Design review: a minibinder for the Fulvivirga DUF6265 family protein

Target sequence: MKATNSIGTIMAAAISFFLINPVSAQEKEFNIDNYQWLVGHWIGDGFGGVSEELWAPPVDGVMMGMYRNVQNGKVSFYELINLSKEGMRLKHFKSDLVAWEDKEEMVKFELLDFDDNTLVFDALKIYKVDIDNIKMELRLNNKGEIKIETFQFARQK

Starting binder sequence: SRKSIVERIEDLIEEYDIEPFERQVLIPALQMALLGGKVVSTSPVRSVAEDVDSEEFREEIMSALDELEEAMEEGDEDAIFNLN

The two are predicted to dock like this:
């Protein structure tokens, strides 16, 4: 396990190999095909309602997904999502498909780390519990405090 | 003492007399604006808030969002998160 920390936001280093790092240290290669376990139809909790996700298989290095949140029988919002080595990019839509974000804007989660069962982004973590169960952890600001919310999704068949 | 701009927006969303469904959509919209503990964009809250029936709420929240955008442009993190 690598526990690398920089002091201050301007300074970053690949620290665990500081003394003996090979020239190409930190070269872990992302392969979207390793995350095909995400493909399918998922139902879970979220934001006090029902969350639903659909994920398609990778095409040209990108997995596309959608998200729907339902509160008391009404759609709160949709998301349209791209997942790639660039991270996660998504936009939110009202139930009438008017976007929350302006035309050129989108939400971005930057990919920080990964292994065969886990994707770690700057404000989101996704991990496989087993083939039919995944969990997501979202980093939220709640009244000035950082709070981690955990959501469980079960595969629908 | 004065609240931070983010606290004012949070309090408007939680405390103003708006429909429960409107509040339930505004909360995740605000969470997207504050993703990762920093302000990313005000547009999700603006877009969702436009649909709230209360004109008074819309005026209050849009004013706070204007102040937030100005503070973001100036890099004034104390006004955004820590003014009390």
């Amino acid at each position: 396990m690598k526990a690398t920390n920089s002091i201050g936001t301007i300074m970053a280093a690949a620290i665990s190999f500081f003394l003996i790092n090979p020239v190409s240290a930190q070269e872990k290669e992302f392969n979207i095909d390793n995350y095909q376990w995400l493909v399918g139809h998922w139902i879970g909790d979220g934001f006090g309602g029902v969350s639903e996700e659909l994920w398609a298989p990778p095409v040209d290095g990108v997995m596309m997904g959608m998200y729907r949140n339902v509160q008391n029988g009404k759609v709160s919002f949709y998301e349209l999502i791209n997942l790639s080595k660039e991270g996660m990019r998504l936009k939110h839509f009202k139930s009438d498909l008017v976007a929350w974000e302006d035309k050129e804007e989108m939400v971005k989660f930057e990919l920080l780390d990964f292994d065969d069962n886990t994707l770690v982004f700057d404000a989101l973590k996704i991990y496989k519990v087993d083939i039919d169960n995944i969990k997501m952890e979202l980093r939220l600001n709640n009244k000035g405090e950082i709070k981690i919310e955990t959501f469980q999704f079960a595969r629908q068949k | 003492s004065r609240k931070s701009i983010v606290e004012r927006i949070e309090d408007l969303i939680e405390e103003y007399d708006i429909e429960p469904f409107e509040r339930q959509v505004l909360i995740p919209a605000l969470q997207m604006a504050l993703l990762g503990g920093k302000v990313v964009s005000t547009s999700p809250v603006r877009s969702v808030a436009e649909d709230v029936d209360s004109e008074e709420f819309r005026e209050e929240i849009m004013s706070a969002l204007d102040e937030l955008e100005e503070a973001m442009e100036e890099g004034d993190e104390d006004a955004i998160f820590n003014l009390n």

All structures and outcomes here reflect a computational prediction of the interface, not a laboratory measurement.

1. With the starting design as the baseline, G37S/S43F sharply lowered predicted affinity. Binder Gly37 had sat in a loop grazing target Asn141 and Ile146, while Ser43 in helix 3 had hydrogen-bonded to target Glu105. The mutant could not be placed reliably on the target. Phenylalanine cannot supply that hydrogen bond, and serine may have strained the loop, but the two effects were not separated. The starting design remained the current lead.

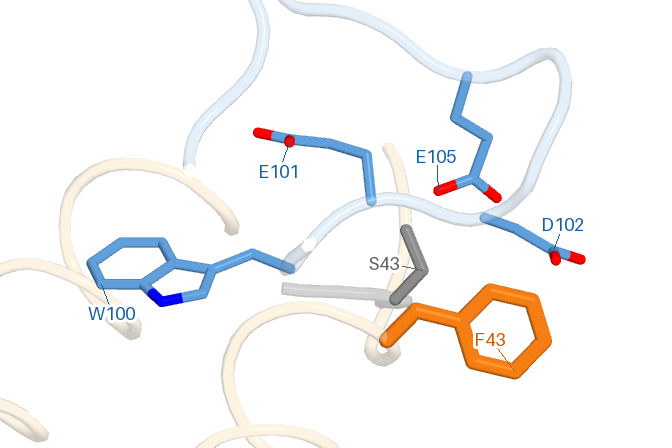
S43F is shown with the old side chain in gray, the new one in orange and target Trp100, Glu101, Asp102 and Glu105 in blue. Each close-up shows one of several predicted models, with close polar atoms joined by dashes; the text follows the consensus of the predictions, so the two can differ.

2. The F21Y/V48S mutant, set against the current lead, was predicted to be a far weaker binder and was dropped. Binder Phe21 in helix 2 had rested against target Lys74 and Ser76, and Val48 in helix 3 against target Trp100. No dependable binding arrangement emerged. Both changes added a hydroxyl to a nonpolar contact, so either could have disturbed the packing.

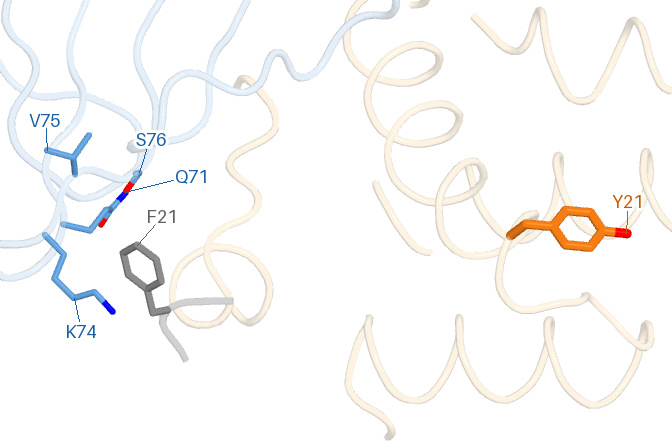
F21Y is shown near target Gln71, Lys74, Val75 and Ser76, with the mutant laid onto the earlier design's pose.

3. S43M/P44K was computed to be highly unfavorable for binding and was discarded. In binder helix 3, Ser43 had bonded to target Glu105 and Pro44 had lain against target Trp100. The mutant's position on the target was uncertain. As in mutant 1, the serine hydroxyl was gone, although trading a compact proline for a charged, flexible lysine may also have mattered.

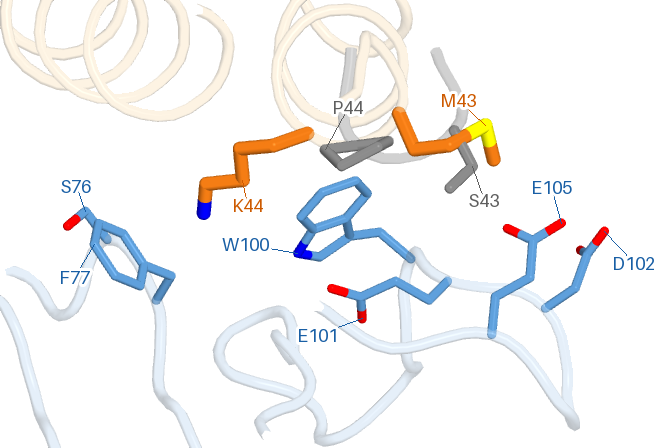
S43M/P44K is shown with target Ser76, Phe77, Trp100, Glu101, Asp102 and Glu105.

4. In our computational screen, E10D/L34V was predicted to leave binding about the same. In binder helix 1, the shorter Asp10 still met target Lys143 and hydrogen-bonded to its backbone. Val34 in helix 2 only brushed target Asn141, as leucine had. These conservative changes preserved the existing contacts, and neither was kept.

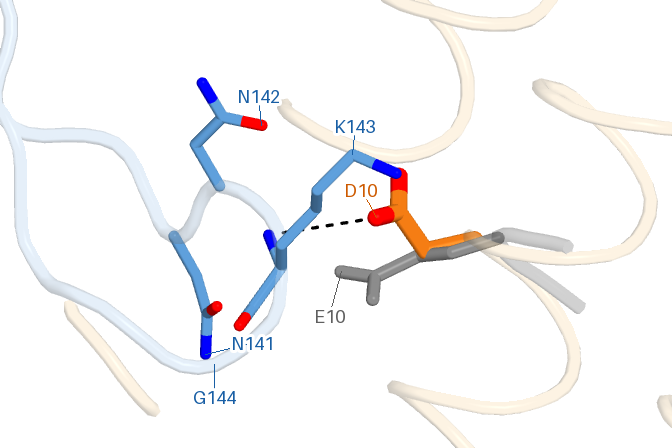
E10D is shown beside target Asn141, Asn142, Lys143 and Gly144.

5. With P28A/G36S, the binder's modelled hold was neither appreciably tighter nor looser than the current lead's. Pro28 in helix 2 had contacted target Phe47 and Phe77, whereas alanine reached only Phe77. The faint contacts of binder loop position 36 moved from target Ala123 and Arg139 to Lys108 and Asp122, and binder Ser43 gained a hydrogen bond to target Asp102. Small gains and losses may have cancelled, and the lead stood.

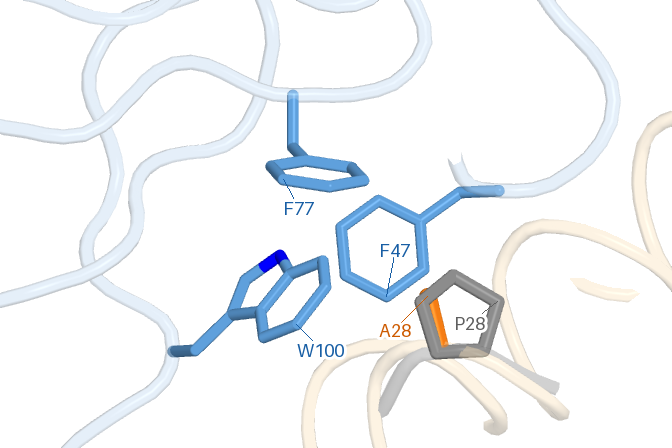
P28A is shown with target Phe47, Phe77 and Trp100.

6. Relative to the current lead, F21L/E50K lowered predicted affinity and was set aside. Binder Leu21 only skimmed target Lys74, where the larger phenylalanine had covered Lys74 and Ser76. In binder helix 3, Glu50 had lightly touched target Lys94, but Lys50 found no lasting partner. Lost aromatic surface, a positive charge near a target lysine, or both could explain the decline.

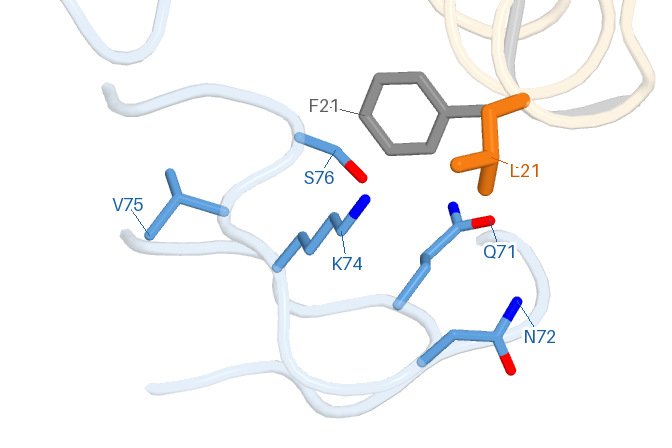
F21L is shown with target Gln71, Asn72, Lys74, Val75 and Ser76.

7. The E15D mutant was predicted to bind about as well as the current lead. Neither glutamate nor aspartate at this position in binder helix 1 made persistent contact with the target, so shortening the side chain presumably mattered little. The change was not retained.

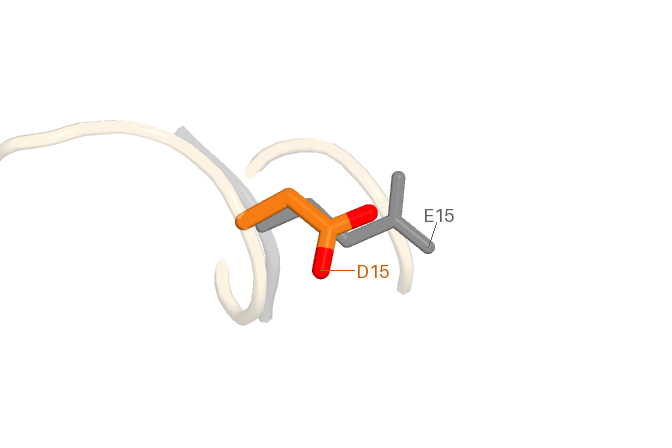
E15D is shown with no target residue close enough to be drawn.

8. M32F was computed to be favorable for binding. Met32 in binder helix 2 had lain against target His92 and Val107. Phenylalanine kept His92 and engaged Phe47 and Leu138 in place of Val107, suggesting that a broad, rigid ring filled this largely hydrophobic site better. Binder Ser43 also gained a hydrogen bond to target Asp102, and binder Ser47 switched its bond from the backbone of target Trp100 to that of Ala99. This mutant became the current lead.

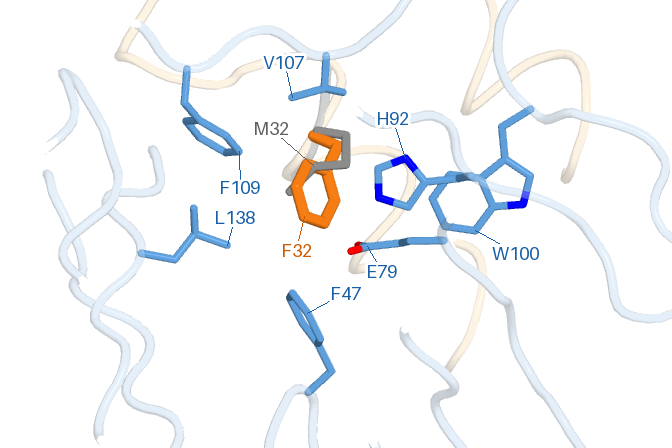
M32F is shown among target Phe47, Glu79, His92, Trp100, Val107, Phe109 and Leu138.

9. In the screen, G36P was predicted to strengthen binding. In the current lead, loop residue Gly36 had no stable target contact, whereas proline settled against target Arg139, Leu140, Asn141 and Ile146. Nearby, binder Lys38 gained a hydrogen bond to the backbone of target Lys108 and a salt bridge with target Asp122. Proline probably both supplied packing surface and stiffened the loop in a shape that positioned Lys38. G36P was carried forward with M32F.

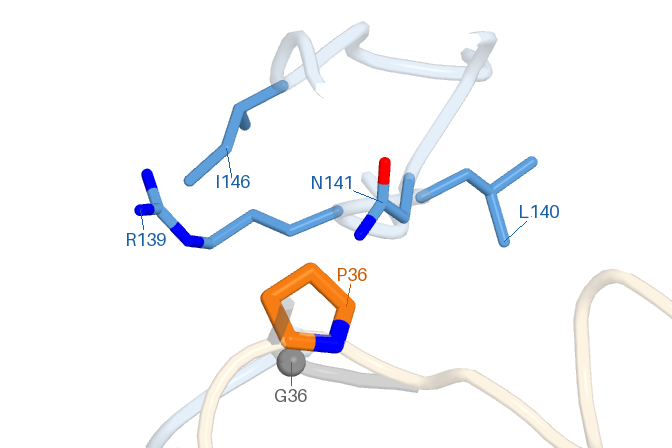
G36P is shown with target Arg139, Leu140, Asn141 and Ile146.

10. The change S47T left the modelled hold about as tight as the current lead's. Ser47 in binder helix 3 had contacted target Trp100 and formed hydrogen bonds with Lys94 and Ala99. Threonine, with its extra methyl, leaned on Lys94 and Trp100 and bonded to the Trp100 backbone instead. Binder Ser43 also exchanged target Glu105 for that backbone. The trade appeared roughly even and was not adopted.

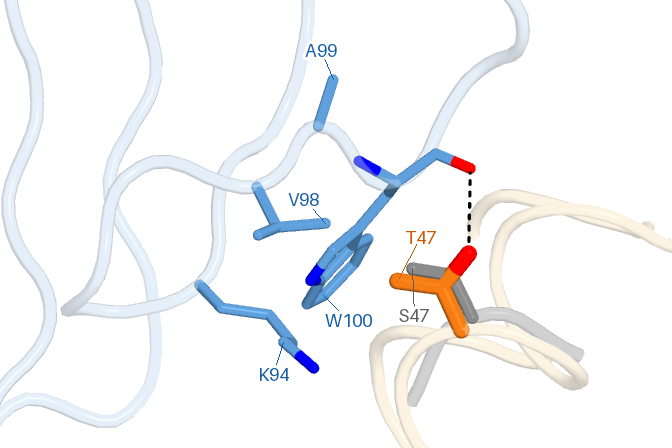
S47T is shown with target Lys94, Val98, Ala99 and Trp100.

11. With the current lead as the baseline, V25E/Q31D raised predicted affinity. Both positions in binder helix 2 kept their partners, target Ser76 for residue 25 and target Leu140 for residue 31, while binder Phe32 added contact with target Trp100. Neither new carboxylate formed a salt bridge with the target, so their own contacts did not explain the gain. Both changes entered the lead, with their separate contributions unresolved.

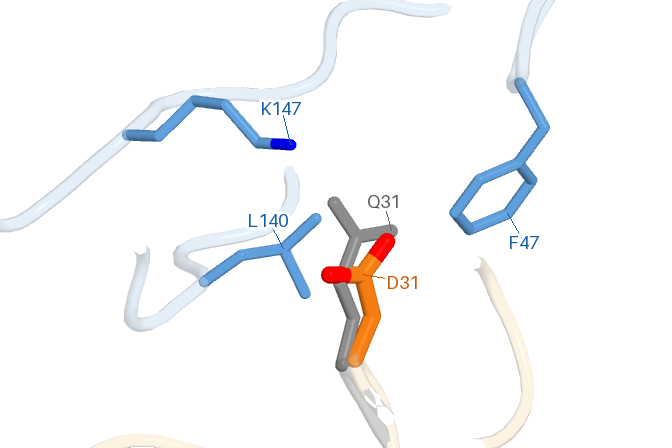
Q31D is shown with target Phe47, Leu140 and Lys147.

12. The P36A mutant, set against the current lead, was predicted to be a much weaker binder. Alanine merely grazed target Ala123 and Arg139, giving up proline's packing along Arg139, Leu140, Asn141 and Ile146. Binder Lys38 lost its hydrogen bond and salt bridge, and binder Phe21 lost contact with target Ser76. This supported the idea that proline organized the loop, and Pro36 stayed.

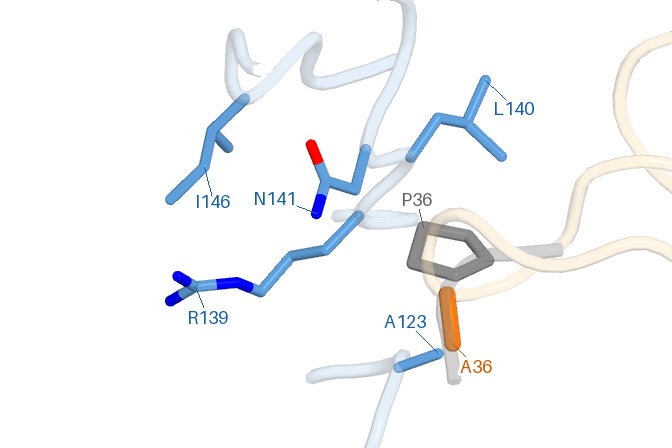
P36A is shown with target Ala123, Arg139, Leu140, Asn141 and Ile146.

13. F81Y was computed to be essentially neutral for binding. This position in binder helix 5 made only glancing contact with target Asn141 with either ring, and the added hydroxyl found no hydrogen bond to the target. The current lead was unchanged.

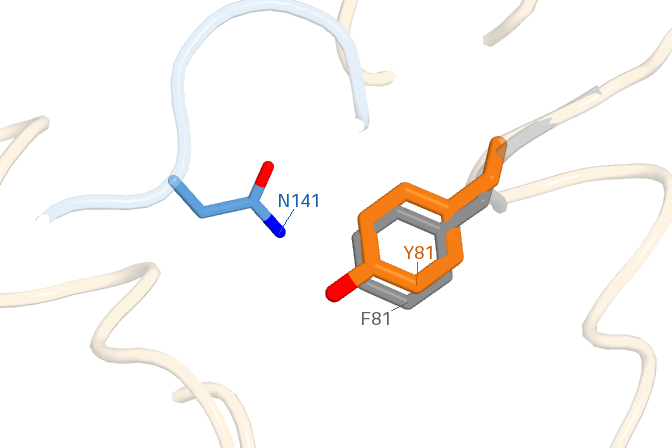
F81Y is shown beside target Asn141.

14. In the screen, F32S was predicted to weaken binding greatly. Binder Phe32 had nestled among target Phe47, His92, Trp100 and Leu138, but serine scarcely reached His92, Trp100, Glu101 and Val107. The small polar side chain probably left the site underfilled. New contacts from binder Pro28 and Ser47 to target Trp100, and from binder Ser43 to target Asp102, did not compensate. Phe32 was retained.

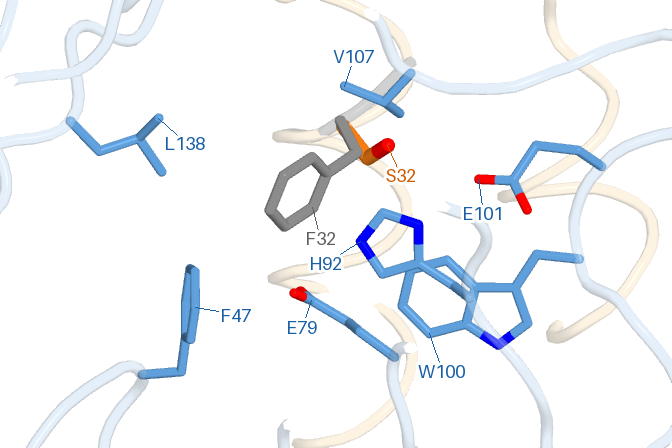
F32S is shown among target Phe47, Glu79, His92, Trp100, Glu101, Val107 and Leu138.

15. With A29F, the binder's modelled hold became far looser than the current lead's. Ala29 in helix 2 had fitted against target Trp100, and the mutant yielded no trustworthy complex. A space that suited a methyl group probably could not take a phenyl ring, so alanine was kept.

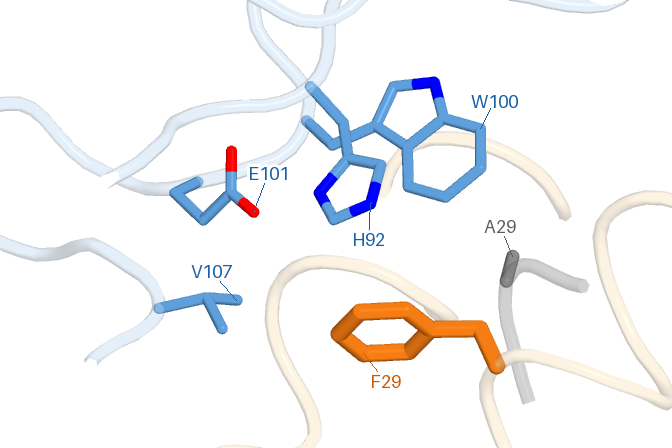
A29F is shown with target His92, Trp100, Glu101 and Val107.

16. Relative to the current lead, D31Q/P36G sharply lowered predicted affinity and was rejected. Binder Gln31 still contacted target Leu140, as aspartate had, but Gly36 lost all of proline's packing. Binder Lys38 again lost its bonds to target Lys108 and Asp122, and binder Ser43 moved from target Glu105 to Asp102 and the Trp100 backbone. The resemblance to P36A pointed to the missing proline, although D31Q may have contributed.

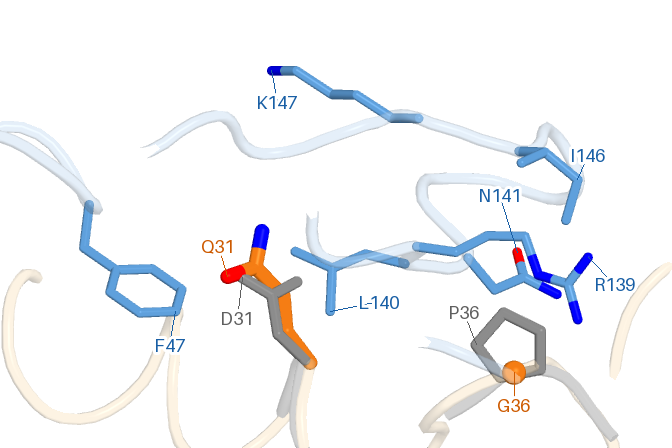
D31Q/P36G is shown with target Phe47, Arg139, Leu140, Asn141, Ile146 and Lys147.

The best design overall was mutant 11, which carried V25E/Q31D/M32F/G36P. It was predicted to bind far better than the starting design, with a confidently modelled interface.

Final binder sequence: SRKSIVERIEDLIEEYDIEPFERQELIPALDFALLPGKVVSTSPVRSVAEDVDSEEFREEIMSALDELEEAMEEGDEDAIFNLN

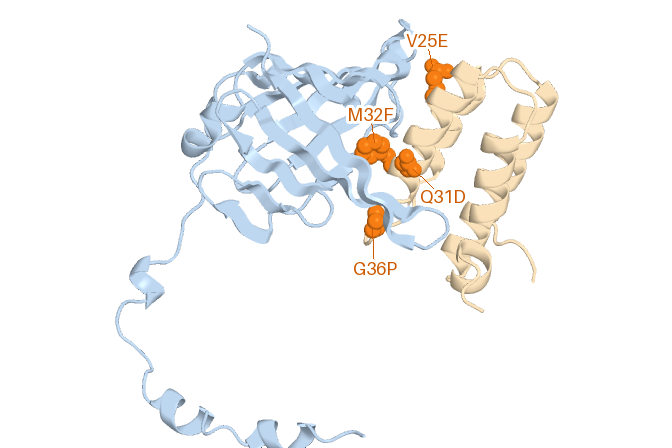
The final complex is shown with the target in pale blue, the binder in pale orange and the side chains of V25E/Q31D/M32F/G36P as orange spheres.

For this target, the predictions most clearly favored phenylalanine at binder position 32, among target Phe47, His92, Trp100 and Leu138, and proline at position 36, against target Arg139 to Asn141 and Ile146. With that proline, binder Lys38 reached target Asp122 and the Lys108 backbone. Around target Trp100, the preferred design kept a small Ala29 alongside Pro44, Ser47 and Val48. The acidic pair Glu25 and Asp31 was favored together. Support for binder Phe21 beside target Lys74 and Ser76, Ser43 near target Glu105, and Glu50 near target Lys94 came only from paired changes, as did that for Pro44 and Val48.

Conservative changes at binder positions 10, 15, 34, 47 and 81 offered no predicted gain. The predictions argued against bulk at 29, a small polar residue at 32, and alanine or glycine in place of Pro36, and more tentatively against large nonpolar replacements for Ser43.